Scientist: The target is the DUF424 domain-containing protein: MFWCKIFSAKGQVVVAICDKNLLGKKIGKNPTIVIRKDFYGGELIDDNKALEMMKRSNICNLMGKNIVNIAIQKKFITKENIIFIDEIPHAQFIK

The starting minibinder is: SLNKEIEEILKNRIKVLKFIKKILKDLRDSPEPLNDDDYALASYLLFRGLQGKWNVAMANKKLKKKSKEVKKLQKEILKEIKEIEKVFEEVMQ

Here is the predicted structure of the unmutated complex.
């Protein structure tokens, strides 16, 4: 299960997805990042819906090992797209 | 090499930052008034743009000696972030 929020404007579909357990957490040091509810806290979705949202997106932002693994498996990203913050993988892609 | 891998990560981040800036400019230059969803998108895009500082910090932590290209790409990231901040302020006016 994942938290997913969609922003749509001017013909662009912007999607933010994080693993369920990450919402609200502070991660990293210098800088610290908050996995903010107002940026990720839209709807809880399953794997199939997450895949659908990634397919629809023009920019997709992914936080967490489970969603990043799905994105790798479905070839939306490669390992070069991934950075780690406190061992939590983060990636972004543009279509 | 590790420098080459990090160069590709930074190049990808720059592409994302430039795309973010483009969307913000489209919002700024919109002929129609912006609604709450437009402002929410602008705030989200600023947040994403500012995360580029993490890529700069990551390169500094991972590389004992940064290549000339890595240093160039880091400077470009910081420049793009400043431009994103400026366009965001213009959107919110």
């Amino acid at each position: 299960m994942f938290w997913c929020k969609i922003f749509s404007a001017k013909g662009q579909v912007v999607v933010a997805i994080c693993d369920k357990n990450l919402l609200g957490k502070k991660i990293g040091k210098n800088p610290t990042i908050v996995i903010r509810k107002d940026f990720y806290g839209g709807e809880l979705i399953d794997d199939n819906k997450a895949l659908e949202m990634m397919k629809r997106s023009n920019i997709c932002n992914l936080m967490g090992k489970n969603i990043v693994n799905i994105a790798i498996q479905k070839k939306f990203i490669t390992k070069e797209n991934i950075i780690f913050i406190d061992e939590i993988p983060h990636a972004q892609f543009i279509k | 090499s590790l420098n080459k891998e990090i160069e590709e990560i930074l190049k990808n981040r720059i592409k994302v930052l430039k795309f973010i800036k483009k969307i913000l400019k489209d919002l700024r230059d919109s002929p129609e008034p912006l609604n709450d969803d437009d402002y929410a998108l602008a705030s989200y895009l600023l947040f994403r743009g500012l995360q580029g500082k993490w890529n700069v910090a990551m390169a500094n932590k991972k590389l004992k000696k940064k290549s000339k290209e890595v240093k160039k790409l880091q400077k470009e990231i910081l420049k793009e972030i400043k431009e994103i901040e400026k366009v965001f302020e213009e959107v919110m006016q």

All structures and binding effects here are a model's predictions, with no experiment behind them.

What does W54V do in the binder's second helix?

Colleague: That mutant ranks lower. W54 lies against target P31, I33, I83 and I85, and with valine the binder has no reliable placement. Valine is probably too small to span this hydrophobic patch.

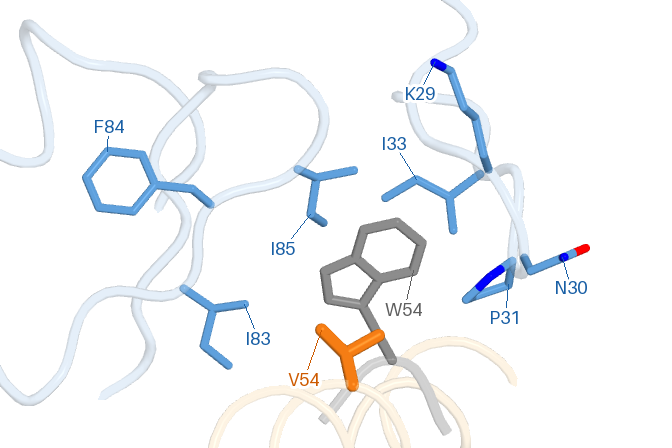
W54V near target P31, I33, I83 and I85, with the old side chain gray, the new one orange and target residues blue. The close-ups each come from a single predicted structure, whose polar contacts are dashed; the description keeps to bonds found in a majority of the models.

Scientist: How about L27Q, in the first helix?

Colleague: Predicted binding is reduced. L27 rests against target K10, and the glutamine mutant's binding mode is uncertain. Leucine may suit the lysine's hydrocarbon stem better than a polar amide does.

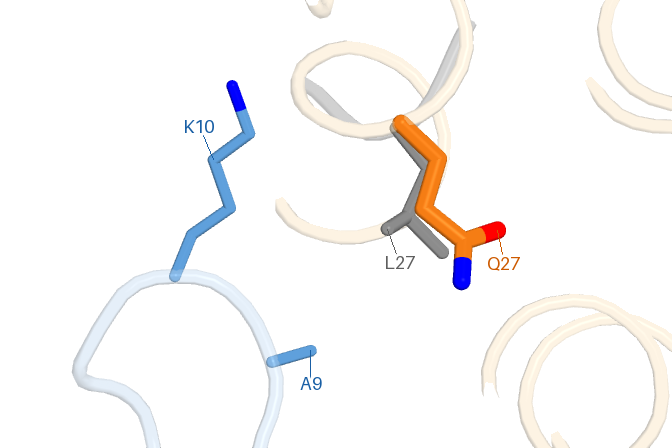
L27Q beside target A9 and K10.

Scientist: And N12T, in the same helix?

Colleague: It ranks lower, with no dependable docking. N12 only grazes target N81 and Q92, so its contacts don't explain the drop.

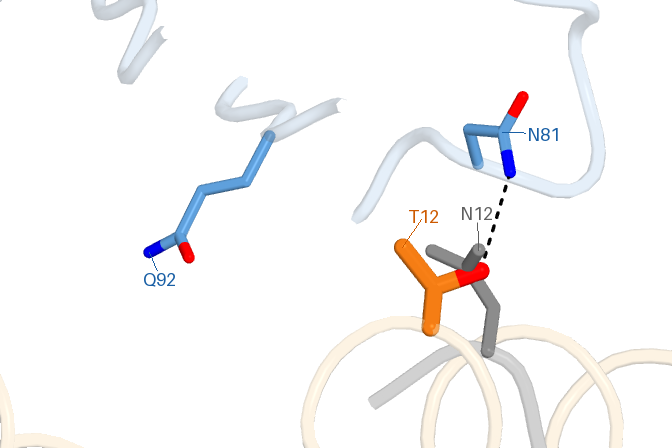
N12T near target N81 and Q92.

Scientist: What happens with F19I, I20V and A40H together?

Colleague: They reduce predicted binding. In the parent sequence, F19 covers target N58, I59 and I94, I20 brushes target I59, and A40 in the second helix meets target F7. The mutant's placement is unclear. Lost hydrophobic bulk or crowding by histidine could be responsible.

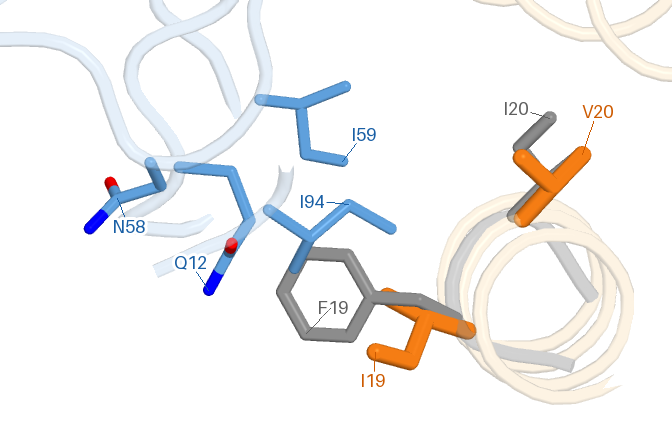
F19I and I20V with target Q12, N58, I59 and I94.

Scientist: What about F47S, in the second helix?

Colleague: This ranks lower. The F47 ring lies against target R36 and F39, and the serine mutant has no convincing fit. Serine presumably offers too little surface to those large side chains.

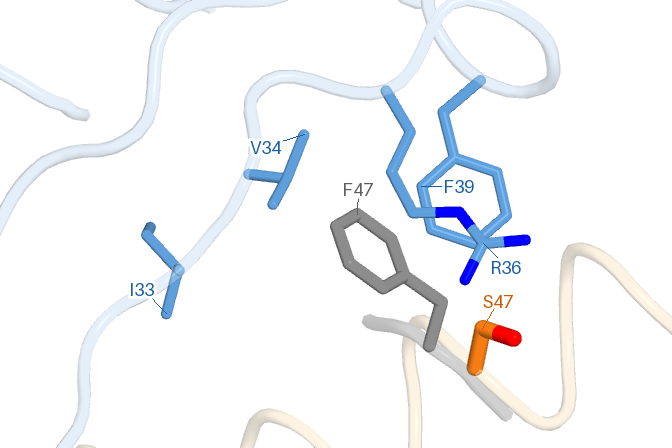
F47S with target I33, V34, R36 and F39.

Scientist: Suppose that helix takes L41F, F47M and R48K.

Colleague: Predicted binding is reduced, so the parent sequence is still the starting one. L41 contacts target F7, A9 and V14, F47 meets target R36 and F39, and R48 hydrogen-bonds to target Y40 and N61. The mutant complex is too uncertain to show which change matters.

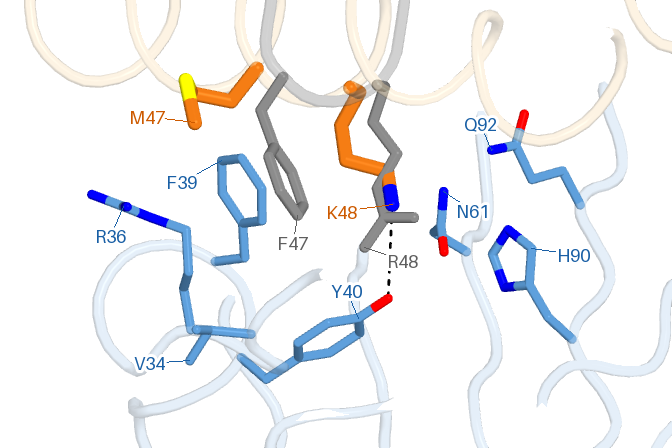
R48K and F47M near target R36, F39, Y40 and N61.

Scientist: And R48A alone?

Colleague: It ranks far higher and becomes the parent sequence. Alanine gives up the hydrogen bonds to target Y40 and N61 and only skims target F39 and Q92. Elsewhere, binder Q51 bonds to target N61 and binder R13 to target H90, while target K10 gains contact with binder D38 and loses its bond to binder S30. Removing the long arginine may let the helices seat better.

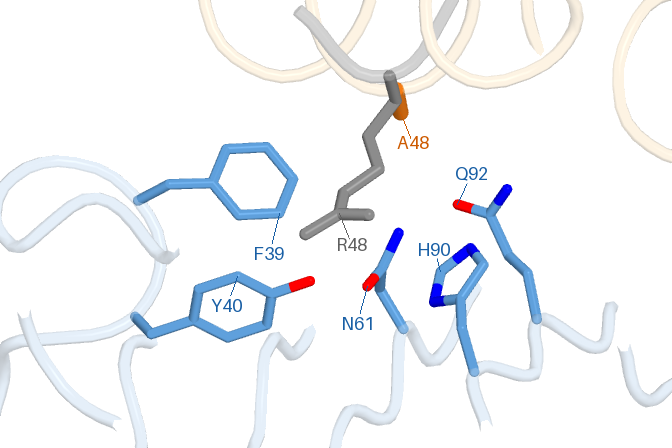
R48A among target F39, Y40, N61, H90 and Q92.

Scientist: How does L45F, a helical turn away, compare with that parent sequence?

Colleague: Predicted binding is greatly reduced. L45 lightly touches target I59, whereas phenylalanine finds no lasting partner. The binder shifts, losing the bond from its R13 to target H90 and the contact of its I23 with target Q12. The ring may not fit the original arrangement.

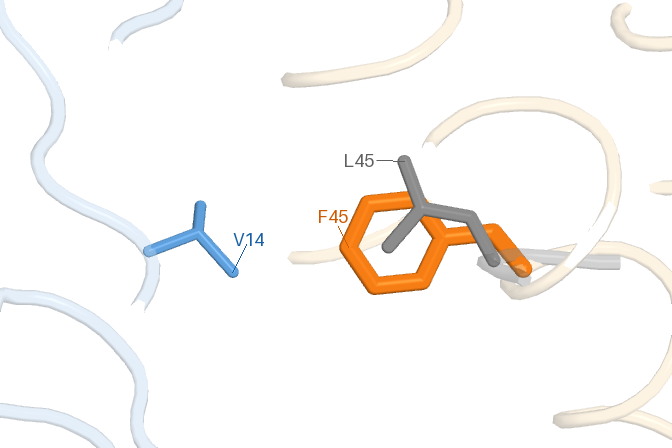
L45F near target V14, with the old binder overlaid on the new pose.

Scientist: What does I23T do in the first helix?

Colleague: Predicted binding is essentially unchanged, and the parent sequence keeps I23. Isoleucine reaches target Q12 and I59, while threonine retains only Q12, suggesting that this I59 contact is dispensable.

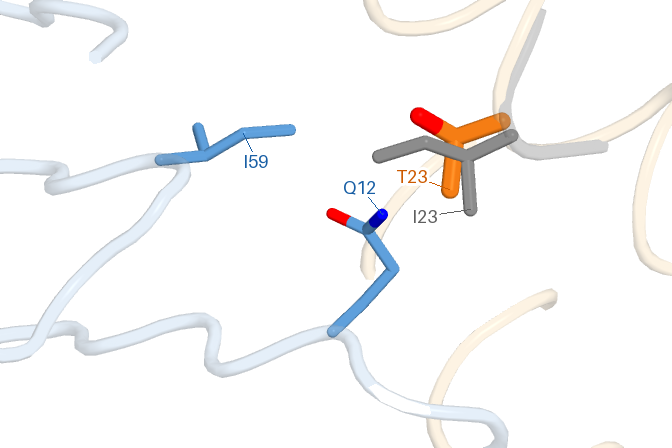
I23T beside target Q12 and I59.

Scientist: How about R13Q, F19I and D37N?

Colleague: That mutant ranks far lower. Q13 lacks arginine's hydrogen bond to target H90, and I19 keeps target I94 but loses N58 and I59. Binder residue 37 grazes target S8 and A9 either way, so the first two mutations are the likelier causes.

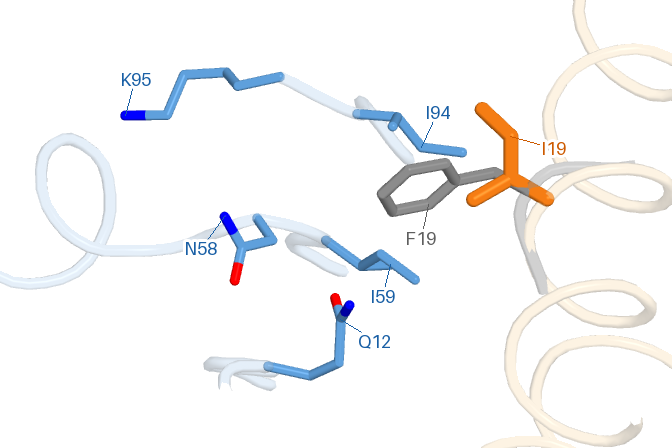
F19I with target N58, I59 and I94.

Scientist: And F19A, L45Y and Q51N?

Colleague: Predicted binding is sharply reduced, with no trustworthy placement. Alanine removes the ring covering target N58, I59 and I94, and tyrosine adds bulk near target I59. Asparagine may be too short for the hydrogen bonds that Q51 makes to target N61 and H90. Any of these could contribute.

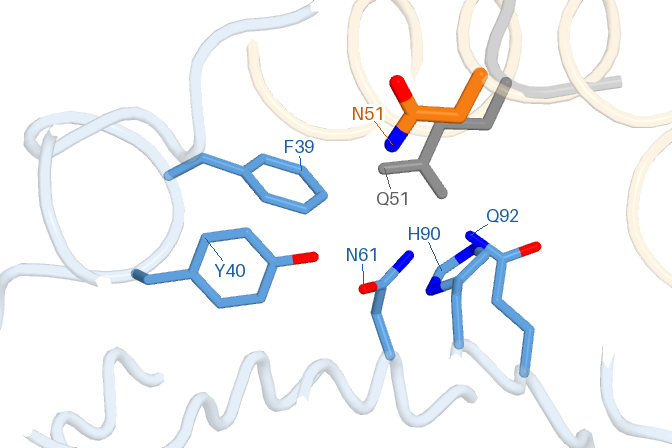
Q51N near target Y40, N61, H90 and Q92.

Scientist: What if L45Y comes with I9M and R13I?

Colleague: The combination ranks much lower. I9 sits against target E80, which methionine hardly reaches. Neither I13 nor Y45 holds a steady contact, so the bond from binder position 13 to target H90 disappears. Binder V16 also loses target Q92, suggesting a loosened first helix.

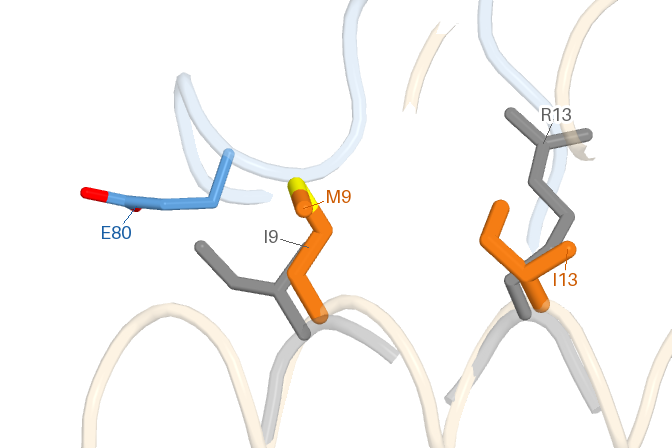
I9M and R13I near target E80, with the old binder overlaid on the new pose.

Scientist: What comes of I23W, L34P and L41V?

Colleague: A large reduction in predicted binding. W23 trades target Q12 and I59 for A9 and K10, and P34 in the binder's loop loses a faint contact with target K10. V41 keeps target A9 and V14 and adds F7. The binder shifts, perhaps to accommodate tryptophan, and its R13 no longer bonds to target H90.

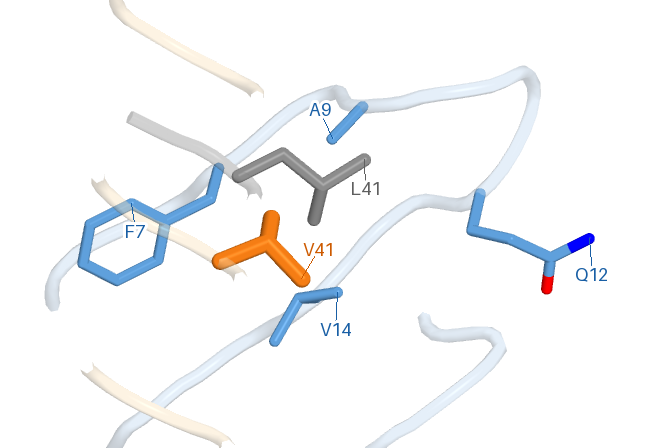
L41V with target F7, A9, Q12 and V14.

Scientist: How do R13N, V16N and Y44F fare?

Colleague: They rank lower. N13 loses the bond to target H90, and polar N16 keeps target I94 but not Q92. F44 adds target A16 and N61 to tyrosine's contacts with F7, V14 and F39, but binder D38 loses its salt bridge to target K10. The losses seem to outweigh the extra packing.

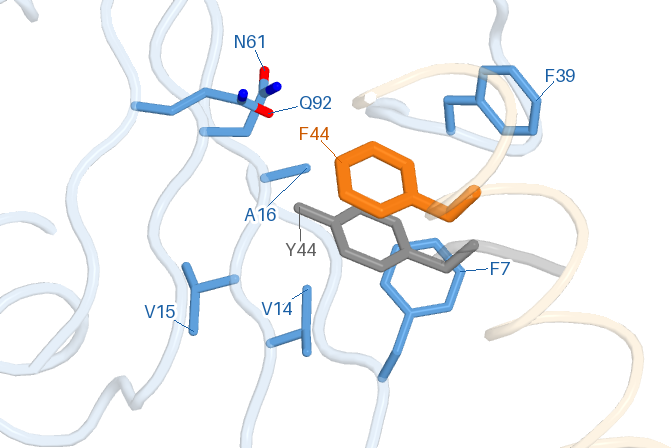
Y44F among target F7, V14, A16, F39 and N61.

Scientist: And M58Y, further along the second helix?

Colleague: Predicted binding is improved, and the mutation joins the parent sequence. Methionine contacts target I83, while tyrosine reaches both I83 and F84, so its broad ring probably covers this hydrophobic strand better. Binder Y44 also gains a hydrogen bond to the backbone of target V15.

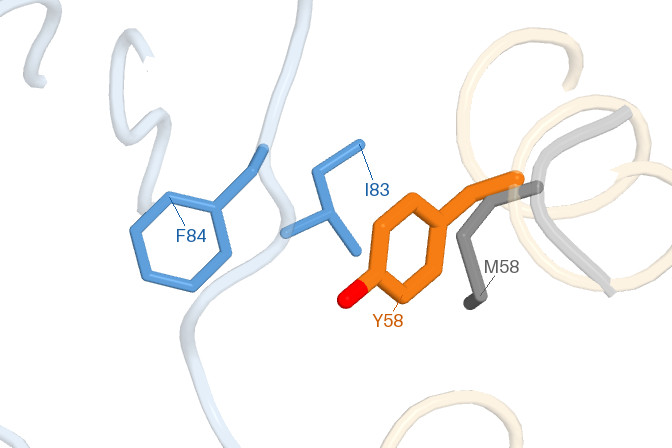
M58Y beside target I83 and F84.

Scientist: What about E8K, Y44A and N55A?

Colleague: This mutant ranks higher, and all three are carried forward. K8, in the first helix, replaces a like charge beside target E80 with a salt bridge. A44 keeps target F7 and F39 but loses V14, V15 and I59, and A55 has less contact than asparagine with target I83. Binder R13 gains bonds to the backbone of target N81 and H90, while binder Q51 loses its bond to target N61. The charge reversal is a plausible cause, but no mutant isolates it.

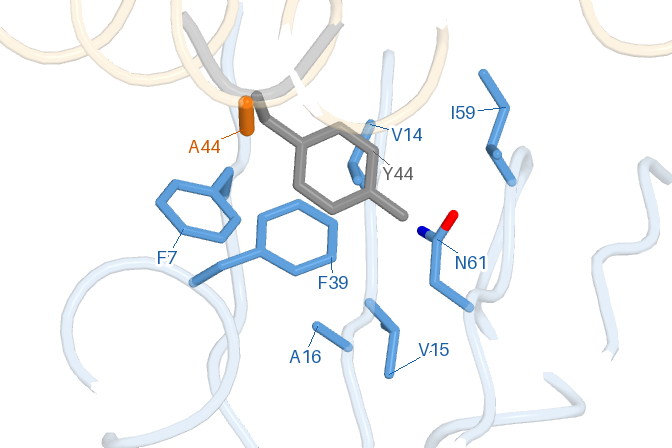
Y44A with target F7, V14, V15, F39 and I59.

Scientist: And N12A, F47E and A48V?

Colleague: They rank about level with the parent sequence, which stays. A12 loses a hydrogen bond to the backbone of target E80. E47 forms a salt bridge with target R36 in place of ring packing and still touches target F39. V48 exchanges a backbone bond to target Q92 for contact with target F39 and I59. The gains and losses may cancel.

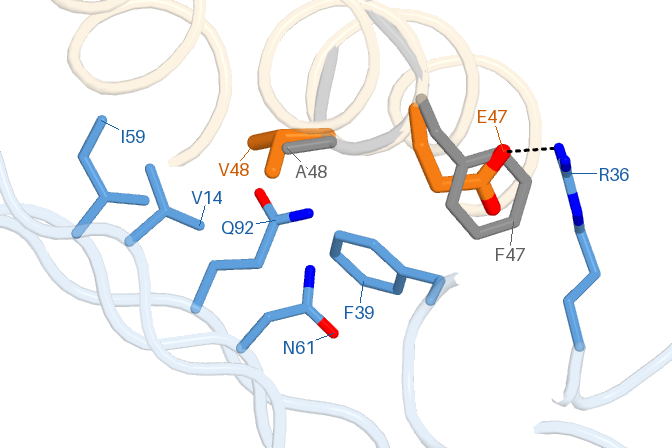
A48V and F47E near target R36, F39, I59 and Q92.

Scientist: Which design is best overall?

Colleague: The one carrying E8K, Y44A, R48A, N55A and M58Y, which ranks far higher than the start and has a confidently predicted interface. Its sequence is: SLNKEIEKILKNRIKVLKFIKKILKDLRDSPEPLNDDDYALASALLFAGLQGKWAVAYANKKLKKKSKEVKKLQKEILKEIKEIEKVFEEVMQ

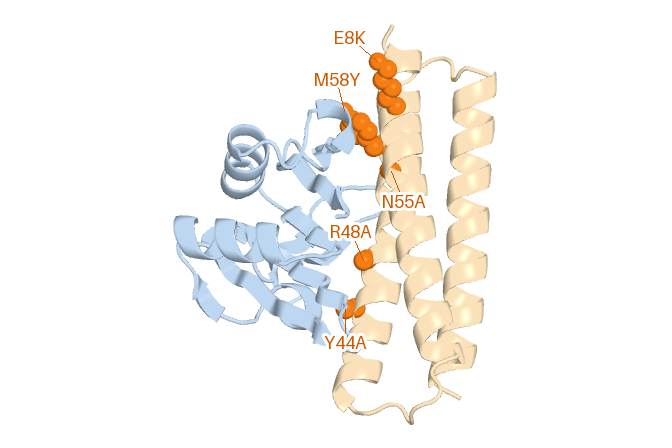
The whole final complex, with the target pale blue, the binder pale orange and side chains that differ from the start as orange spheres.

Scientist: So what does this target want from a binder?

Colleague: The predictions favor aromatic rings on its hydrophobic patches: binder W54 against target I33, M63 and I85, and binder Y58 against target I83 and F84. Binder F19 on target I59 and I94 probably belongs with them, supported by nonpolar V16 and L41, although those three change only in combinations.

Around that packing, the favored design pairs binder K8 with target E80 and binder D38 with target K10, while its long polar R13 and Q51 hydrogen-bond to target H90 and Q92. Binder position 47 appears to need a partner for target R36, either phenylalanine or possibly glutamate.

The predictions also favor a small side chain at binder position 48, and tolerate alanine at 44 alongside other mutations. They argue against arginine at 48, aromatic rings at 45, serine at 47, valine at 54 and, less certainly, shortening R13 or F19.